The binder covers a stretch of loops and a short strand near the start of its target, a pentapeptide repeat-containing protein from Bacillales. This surface mixes oily side chains with charged ones and offers exposed backbone for a partner strand to pair with.

Target sequence, possibly one domain of the protein: MEDAVFDGANLNEAIFDKSDLRGASFKECTLDNAKIWMCNVSGISFDNLTLKGAKFDYSDLKDASFRNAFLINVSFKSELKKVIFDGATMEKVTYAILKGNKANLDHVKVI

Starting binder, a 71-residue minibinder: LSKALQKEYKDRLKAAGAEVEIEIKIDEEKKTADIKMDLITKSGKSIILPVTAPLANAEKILDLFERQAKS

Structure prediction before any mutation:
Amino acid sequence: MEDAVFDGANLNEAIFDKSDLRGASFKECTLDNAKIWMCNVSGISFDNLTLKGAKFDYSDLKDASFRNAFLINVSFKSELKKVIFDGATMEKVTYAILKGNKANLDHVKVI
Amino acid sequence: LSKALQKEYKDRLKAAGAEVEIEIKIDEEKKTADIKMDLITKSGKSIILPVTAPLANAEKILDLFERQAKS
């Protein structure tokens, strides 16, 4: 059972600190410059979103998905081993940082 | 309409033990809700919005935050 809580929302500049966001839906939302800090977002789909300046730091991202997302100036200071990036587009510096942080980037596009 | 929703959820969040400031503005023509919120739960979770969401989703968004306050 999914909650359609944030679908279609403008969450630009929102701040979530120490929050459990499991079960929330972010379909067709914007998160530009949003800060997700020490949050549980495990299993959440951010598929197909354009994320500019967002931060997903110190957060539980296990099984979270960024399939086909467009990642511009995004921070991922979190464990990335089980995060899905298939089809995502990202900048070269972002790619290098995520690769060094053990992300699976086999099927991403670098710009 | 926006003041009734604002008071209802402020009261519910405070009853859950949260410290909250909340303002809700509804745009009837666009069918959107602007929610400005500064929420600190008794467990130390912090949520600071702005958010602009479809009006149909406003209560679901506020219900999520009530769940945060109760957990």

Two parts of the binder do the work. Strand 3 lies along the target, and the backbones of binder Ser46, Ile48 and Thr52 hydrogen-bond with the backbones of target Asp17, Ile15 and Asn10. Helix 2 sets Ile61, Leu64 and Phe65 against target Val5, Phe6 and Phe16, while Asn57, Arg67 and Gln68 make polar contacts around them.

All structures here are computed, not measured, and each effect rests on an interface score from a structure prediction model.

### Val51Met

Would a longer side chain serve better in the middle of strand 3? Binder Val51 is small and branched, and it rests against target Leu11. The replacement is Val51Met, which keeps the position oily but adds length and flexibility.

Predicted binding is weaker, and the starting design remains the running best. The model settles on no clear placement for this variant, so contacts cannot explain the result.

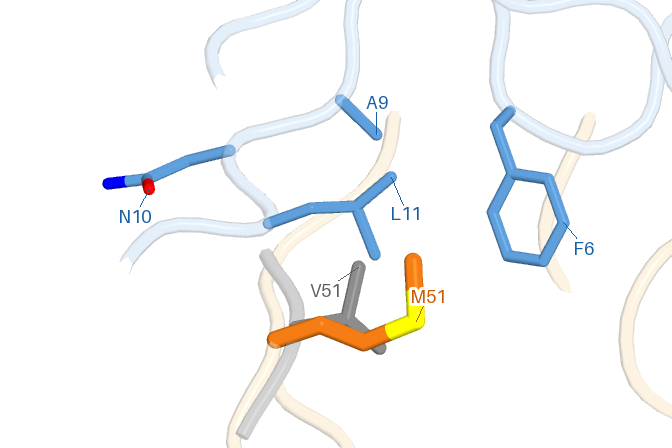
Val51Met laid onto the earlier design's pose, with the old side chain in gray, the new one in orange and target residues Phe6, Ala9, Asn10 and Leu11 in blue. In every panel, a dashed line is a polar contact in that particular model; the description keeps to bonds found in a majority of the models.

### Thr52Glu, Asn57Leu and Gln68Tyr

Can three contact positions change at once? Thr52 pairs with target Asn10 through its backbone. On helix 2, the side chains of Asn57 and Gln68 hydrogen-bond to the backbones of target Asp7 and Asp20. The replacements are Thr52Glu, Asn57Leu and Gln68Tyr.

The combination is predicted to be highly deleterious, and the starting design stays in place. Again no trustworthy arrangement emerges. Leu57 cannot make the side-chain hydrogen bond that Asn57 made, which may contribute, but the three effects cannot be separated.

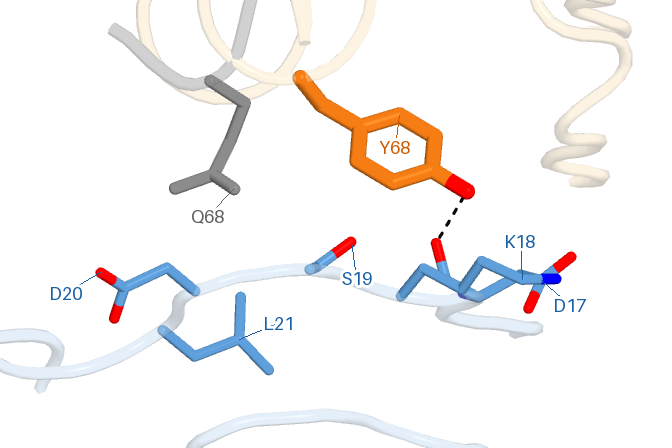
Gln68Tyr near target residues Asp17, Lys18, Ser19, Asp20 and Leu21.

### Leu49Ile

Does the branching of an oily side chain matter at position 49? Leu49, in strand 3, only grazes target Leu11, Ala14 and Phe16. The replacement is Leu49Ile, similar in size but different in shape.

It is predicted to be neutral, and the running best does not change. Ile49 now rests on Phe16, but binder Lys60 loses its contact with Val5 and Phe65 loses its own with Phe16. The gain and the losses may roughly cancel.

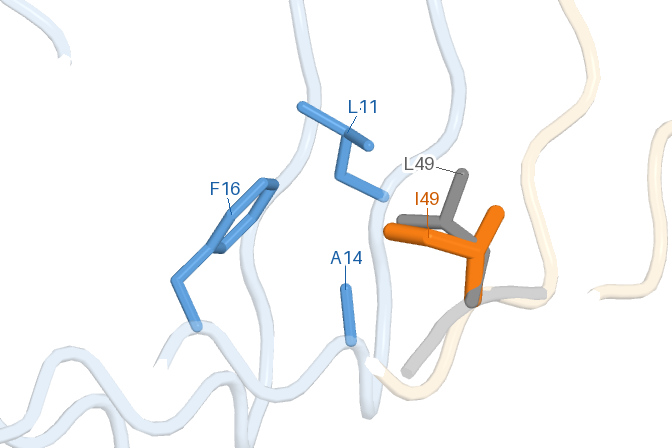
Leu49Ile near target residues Leu11, Ala14 and Phe16.

### Leu64Phe

What does an aromatic ring do in the oily part of helix 2? Leu64 sits against target Val5 and Phe6. The replacement is Leu64Phe, which is larger and flat.

It is predicted to improve binding, and the design with Phe64 becomes the running best. The ring keeps both earlier contacts and adds target Leu21 and Ala24, though Lys60 no longer reaches Val5. The likely reason is size: the bigger side chain covers more oily surface.

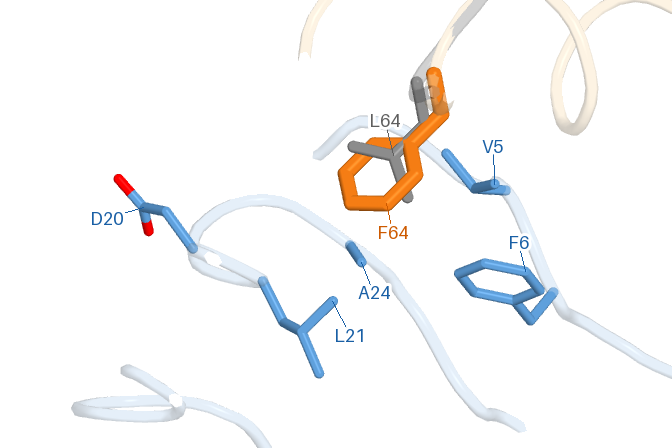
Leu64Phe near target residues Val5, Phe6, Asp20, Leu21 and Ala24.

### Arg67Thr

How much is a salt bridge worth here? Near the end of helix 2, positively charged Arg67 pairs with negatively charged target Asp3. The replacement, Arg67Thr, removes that charge and shortens the side chain.

The change is predicted to be tolerated, with no real difference, so Arg67 stays. Thr67 makes no lasting contact, while Asn57 picks up a hydrogen bond to the backbone of target Ala4. The salt bridge may simply contribute little.

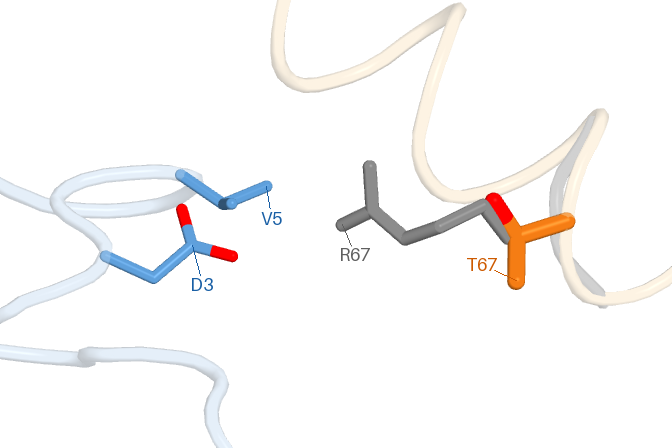
Arg67Thr near target residues Asp3 and Val5.

### Val51Met beside Phe64

Does a replacement already tried behave the same way in a changed setting? Val51 still rests on target Leu11, but the running best now carries Phe64. The replacement is once more Val51Met.

This time predicted binding is much stronger, and the design with both Met51 and Phe64 becomes the running best. Met51 reaches target Phe6 and Ala9 as well as Leu11, while Phe65 loses Phe16. The longer oily side chain probably covers more of the target. Only position 64 differs from the first attempt, so the benefit seems to depend on Phe64, although the contacts do not show how.

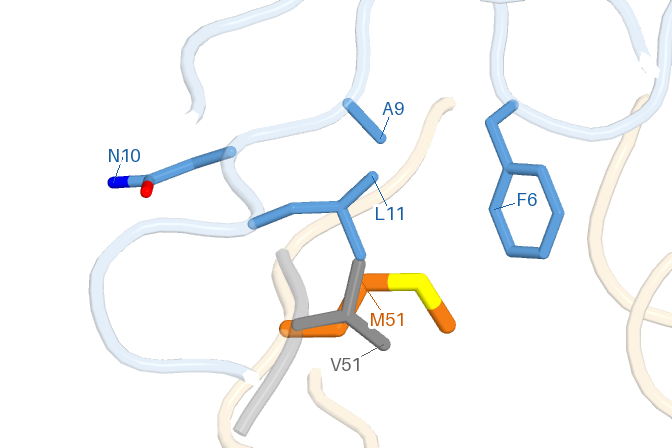
Val51Met in the design carrying Phe64, near target residues Phe6, Ala9, Asn10 and Leu11.

### Met51Phe

Would a ring suit position 51 too? Met51 touches target Phe6, Ala9 and Leu11. The replacement is Met51Phe, still oily but more rigid.

By the score it is far inferior, and Met51 is kept. Phe51 holds on to Leu11 alone. Neighbors Leu49 and Phe65 gain contact with Phe16, and Ala53 with Ala9, but Ile47 loses Phe16. A stiff ring may fit this spot less well than a flexible chain.

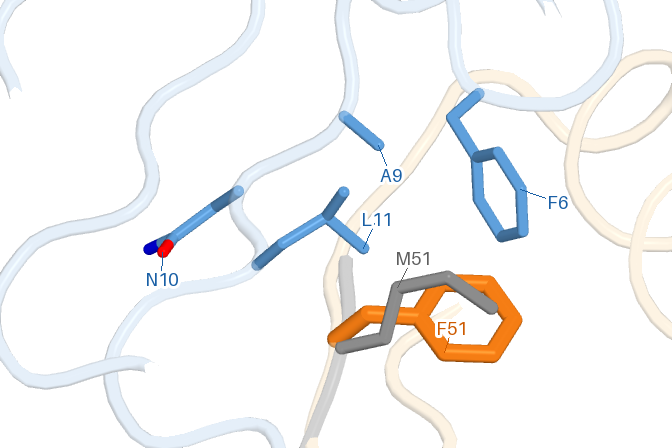
Met51Phe near target residues Phe6, Ala9, Asn10 and Leu11.

### Ala56Glu

What happens when charge is added away from the contact surface? Ala56, at the start of helix 2, has no lasting contact with the target. The replacement is Ala56Glu.

The score barely moves: the change is predicted to be neutral, and Ala56 stays for now. Glu56 makes no lasting contact either, which fits the small effect.

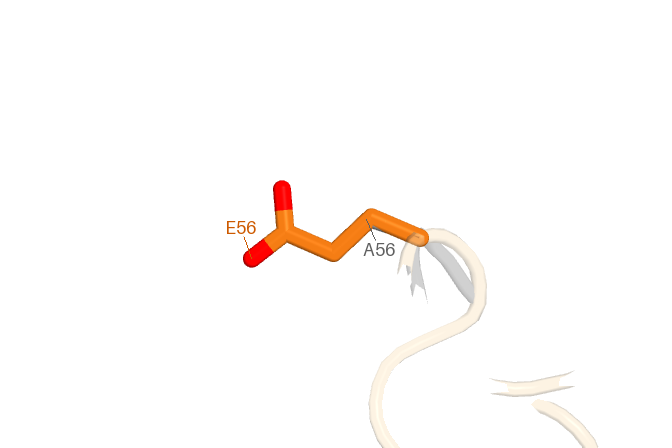
Ala56Glu, with no target residue close enough to be drawn.

### Leu1Asp

Is the binder's first residue equally free to change? Leu1 lies in a loop and does not hold on to the target. The replacement, Leu1Asp, trades an oily side chain for a negatively charged one.

This too is predicted to be neutral, and the running best is unchanged. Asp1 remains without a target contact, so little effect is unsurprising.

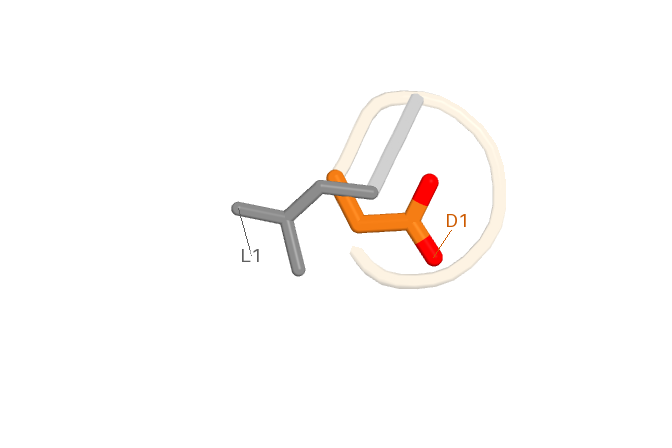
Leu1Asp, with no target residue close enough to be drawn.

### Arg67Tyr

Could an aromatic side chain make more of position 67? In the running best, Arg67 merely brushes target Asp3. The replacement is Arg67Tyr.

It is predicted to be tolerated, without clear gain or loss, and Arg67 is retained. Tyr67 finds no stable partner on the target, though binder Lys45 now touches Ser19. As with Thr67, the likeliest reading is that this side chain adds little.

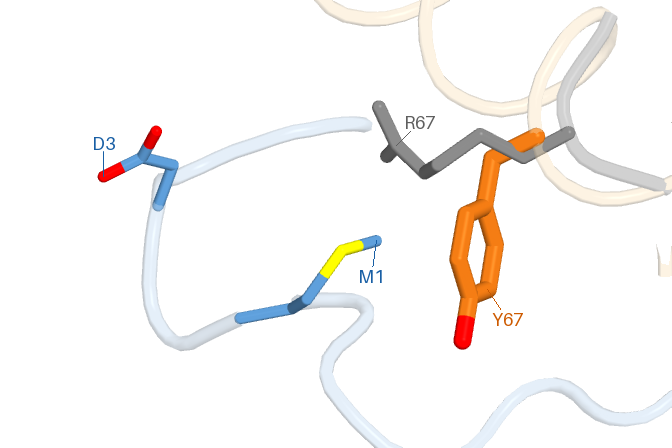
Arg67Tyr near target residues Met1 and Asp3.

### Asn57Phe, Ile61Thr and Gln68Tyr

Can helix 2 exchange its polar and oily roles? Asn57 and Gln68 hydrogen-bond to the backbones of target Asp7 and Asp20, and Ile61 nestles against Val5 and Phe6. The replacements are Asn57Phe, Ile61Thr and Gln68Tyr.

Together they are predicted to be severely damaging, and the running best holds. Phe57 only skims Asp7. Thr61 keeps Phe6 and hydrogen-bonds to the backbone of Val5, and Tyr68 shifts to Ser19, touching it and hydrogen-bonding with it. Met51 also loses Ala9. The lost hydrogen bonds to Asp7 and Asp20 may matter, but no single replacement can be blamed.

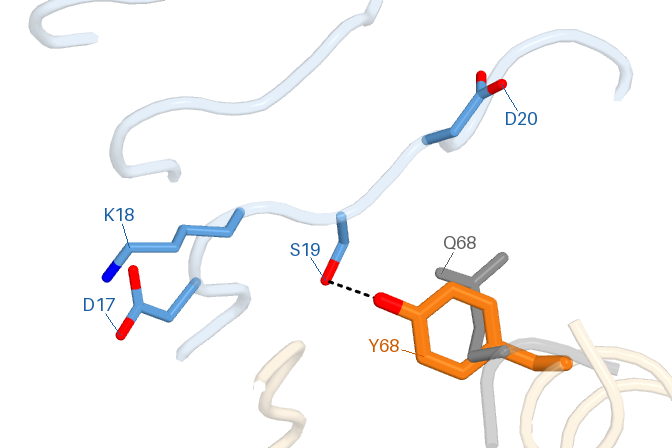
Gln68Tyr, from the triple variant, near target residues Asp17, Lys18, Ser19 and Asp20.

### Leu49Trp

If position 49 accepts a change of shape, does it accept a large increase in size? Leu49 lightly touches target Leu11, Ala14 and Phe16. The replacement is Leu49Trp.

Predicted binding is much weaker, and Leu49 stays. Trp49 scarcely meets Ile15. Around it, Ser46 loses its backbone hydrogen bond with Asp17, Ile47 loses Phe16 and Ile48 loses its side-chain contact with Ile15; Gln68 gains contact with Asp20. The side chain is probably too bulky for this place.

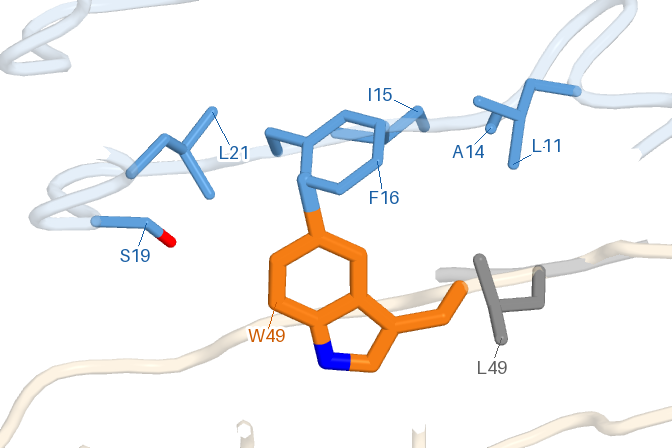
Leu49Trp near target residues Leu11, Ala14, Ile15, Phe16, Ser19 and Leu21.

### Ser46Asn, Pro50Asn and Pro54Thr

How freely can strand 3 swap its small residues and prolines? Ser46 pairs with target Asp17 through its backbone, Pro50 lies on Glu13 and Pro54 on Gly8. The replacements are Ser46Asn, Pro50Asn and Pro54Thr.

The set is predicted to impair binding badly, leaving the running best as it was. Asn46 keeps the backbone hydrogen bond and also touches Asp17, but Asn50 only brushes Asn10, Thr54 has no firm contact, and Met51 loses Ala9. Losing the proline contacts may explain part of this, though the three changes remain entangled.

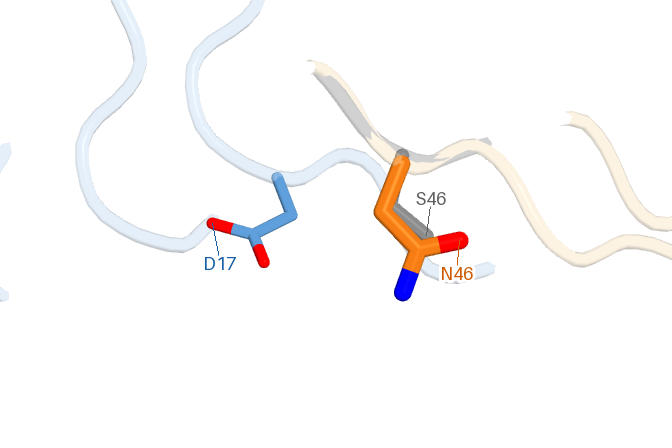
Ser46Asn, from the triple variant, near target residue Asp17.

### Leu1Asp, Ile40Thr and Ala56Glu

What if several residues away from the target become more polar together? Leu1, Ile40 in strand 2 and Ala56 all lack lasting target contacts. The replacements are Leu1Asp, Ile40Thr and Ala56Glu.

The combination is predicted to be advantageous, and it becomes the running best. None of the new side chains gains a lasting contact, so the interface does not explain the improvement. Leu1Asp and Ala56Glu were each neutral alone; Ile40Thr has not been tested by itself, so its share is unknown.

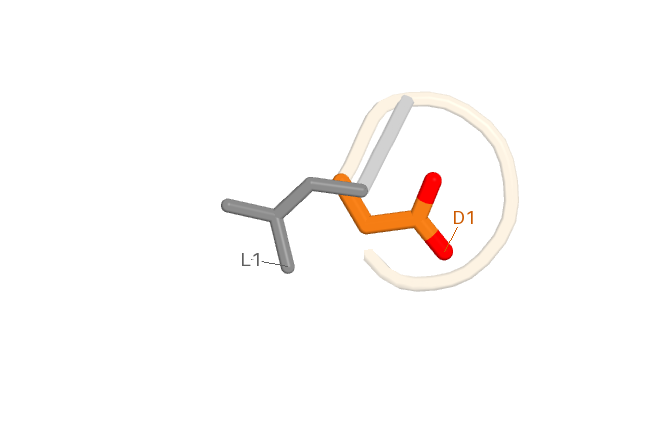
Leu1Asp, from the triple variant, with no target residue close enough to be drawn.

### Lys45Trp, Met51Asn and Lys60Gln

Can polar and aromatic roles be redistributed across the interface? Lys45 lies along target Lys18, Met51 covers Phe6, Ala9 and Leu11, and Lys60 just grazes Val5. The replacements are Lys45Trp, Met51Asn and Lys60Gln.

By the score this variant is far inferior, so all three original residues remain. Trp45 keeps Lys18 and adds contact and a hydrogen bond with Ser19, Gln60 settles on Val5, and Phe65 regains Phe16. Asn51, however, keeps only Leu11. A polar side chain probably suits this oily patch poorly, but the joint test cannot prove that.

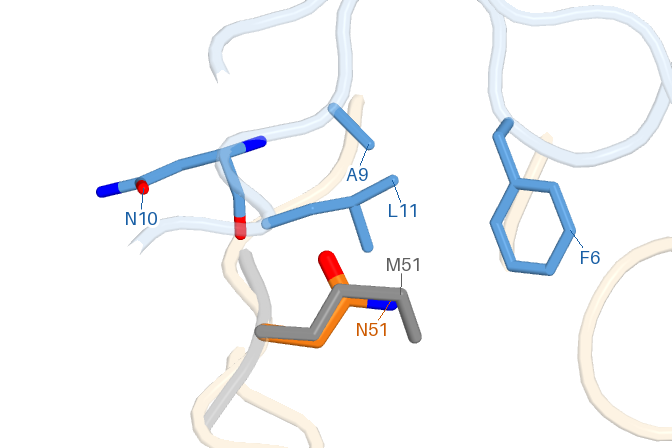
Met51Asn, from the triple variant, near target residues Phe6, Ala9, Asn10 and Leu11.

### Phe64Leu

Does position 64 still need its ring now that its surroundings have changed? In the running best, Phe64 lies against target Ala4, Phe6 and Leu21. The replacement, Phe64Leu, restores the original residue.

It is predicted to be strongly deleterious, and Phe64 stays. Leu64 meets Phe6 and Ala9, but the whole binder sits differently on the target. The smaller side chain may be too short to hold the earlier arrangement.

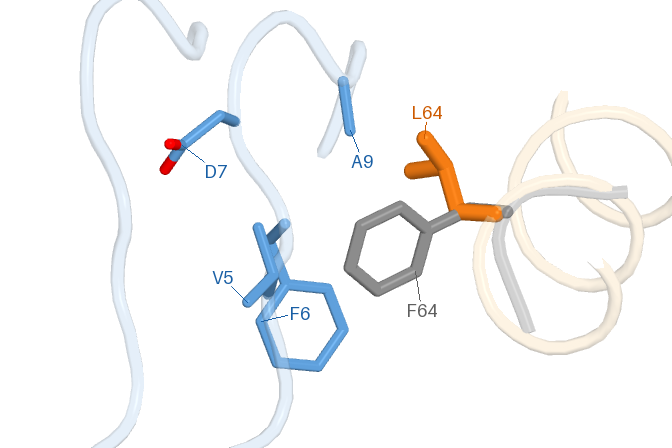
Phe64Leu, with the earlier binder laid onto the variant's pose, near target residues Val5, Phe6, Asp7 and Ala9.

### The design that remains

The best design overall carries Leu1Asp, Ile40Thr, Val51Met, Ala56Glu and Leu64Phe. Its predicted binding is far stronger than that of the starting design, and its modelled interface is confident.

Final binder: DSKALQKEYKDRLKAAGAEVEIEIKIDEEKKTADIKMDLTTKSGKSIILPMTAPLENAEKILDFFERQAKS

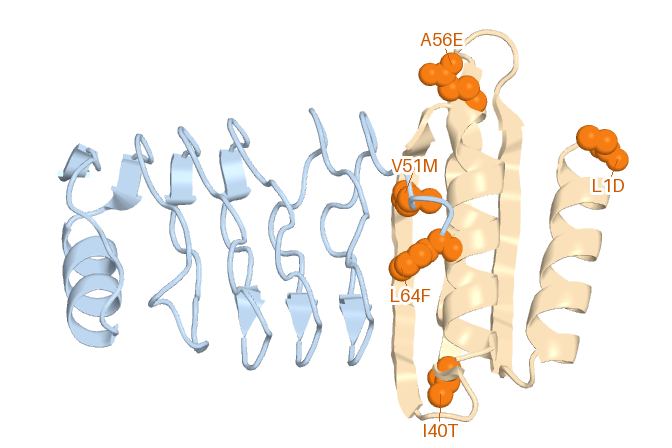
The whole final complex, with the target in pale blue, the binder in pale orange and the side chains that differ from the start as orange spheres.

### What this target wants from a binder

The predictions favor a strand whose backbone pairs with target Asp17, Ile15 and Asn10, here through binder positions 46, 48 and 52. Beside it, they favor a helix that presents oily side chains to Val5 and Phe6.

Position 64 wants a large aromatic: Phe surpasses Leu in both settings tested. Position 51 wants a long, flexible, oily side chain, but Met helps only once Phe64 is present. Phe is much worse there, and Asn fared badly as part of a group. Position 49 accepts Leu or Ile, but not bulky Trp.

Asn57 and Gln68 are best kept for their hydrogen bonds to the target's backbone, and Ile61 for its oily contacts. Pro50 and Pro54 also look worth keeping. These are cautious lessons, since those positions changed only in groups. Position 67 is forgiving: Arg, Thr and Tyr score about alike. Away from the contact surface, polar replacements at positions 1, 40 and 56 help as a set, for reasons the contacts do not reveal.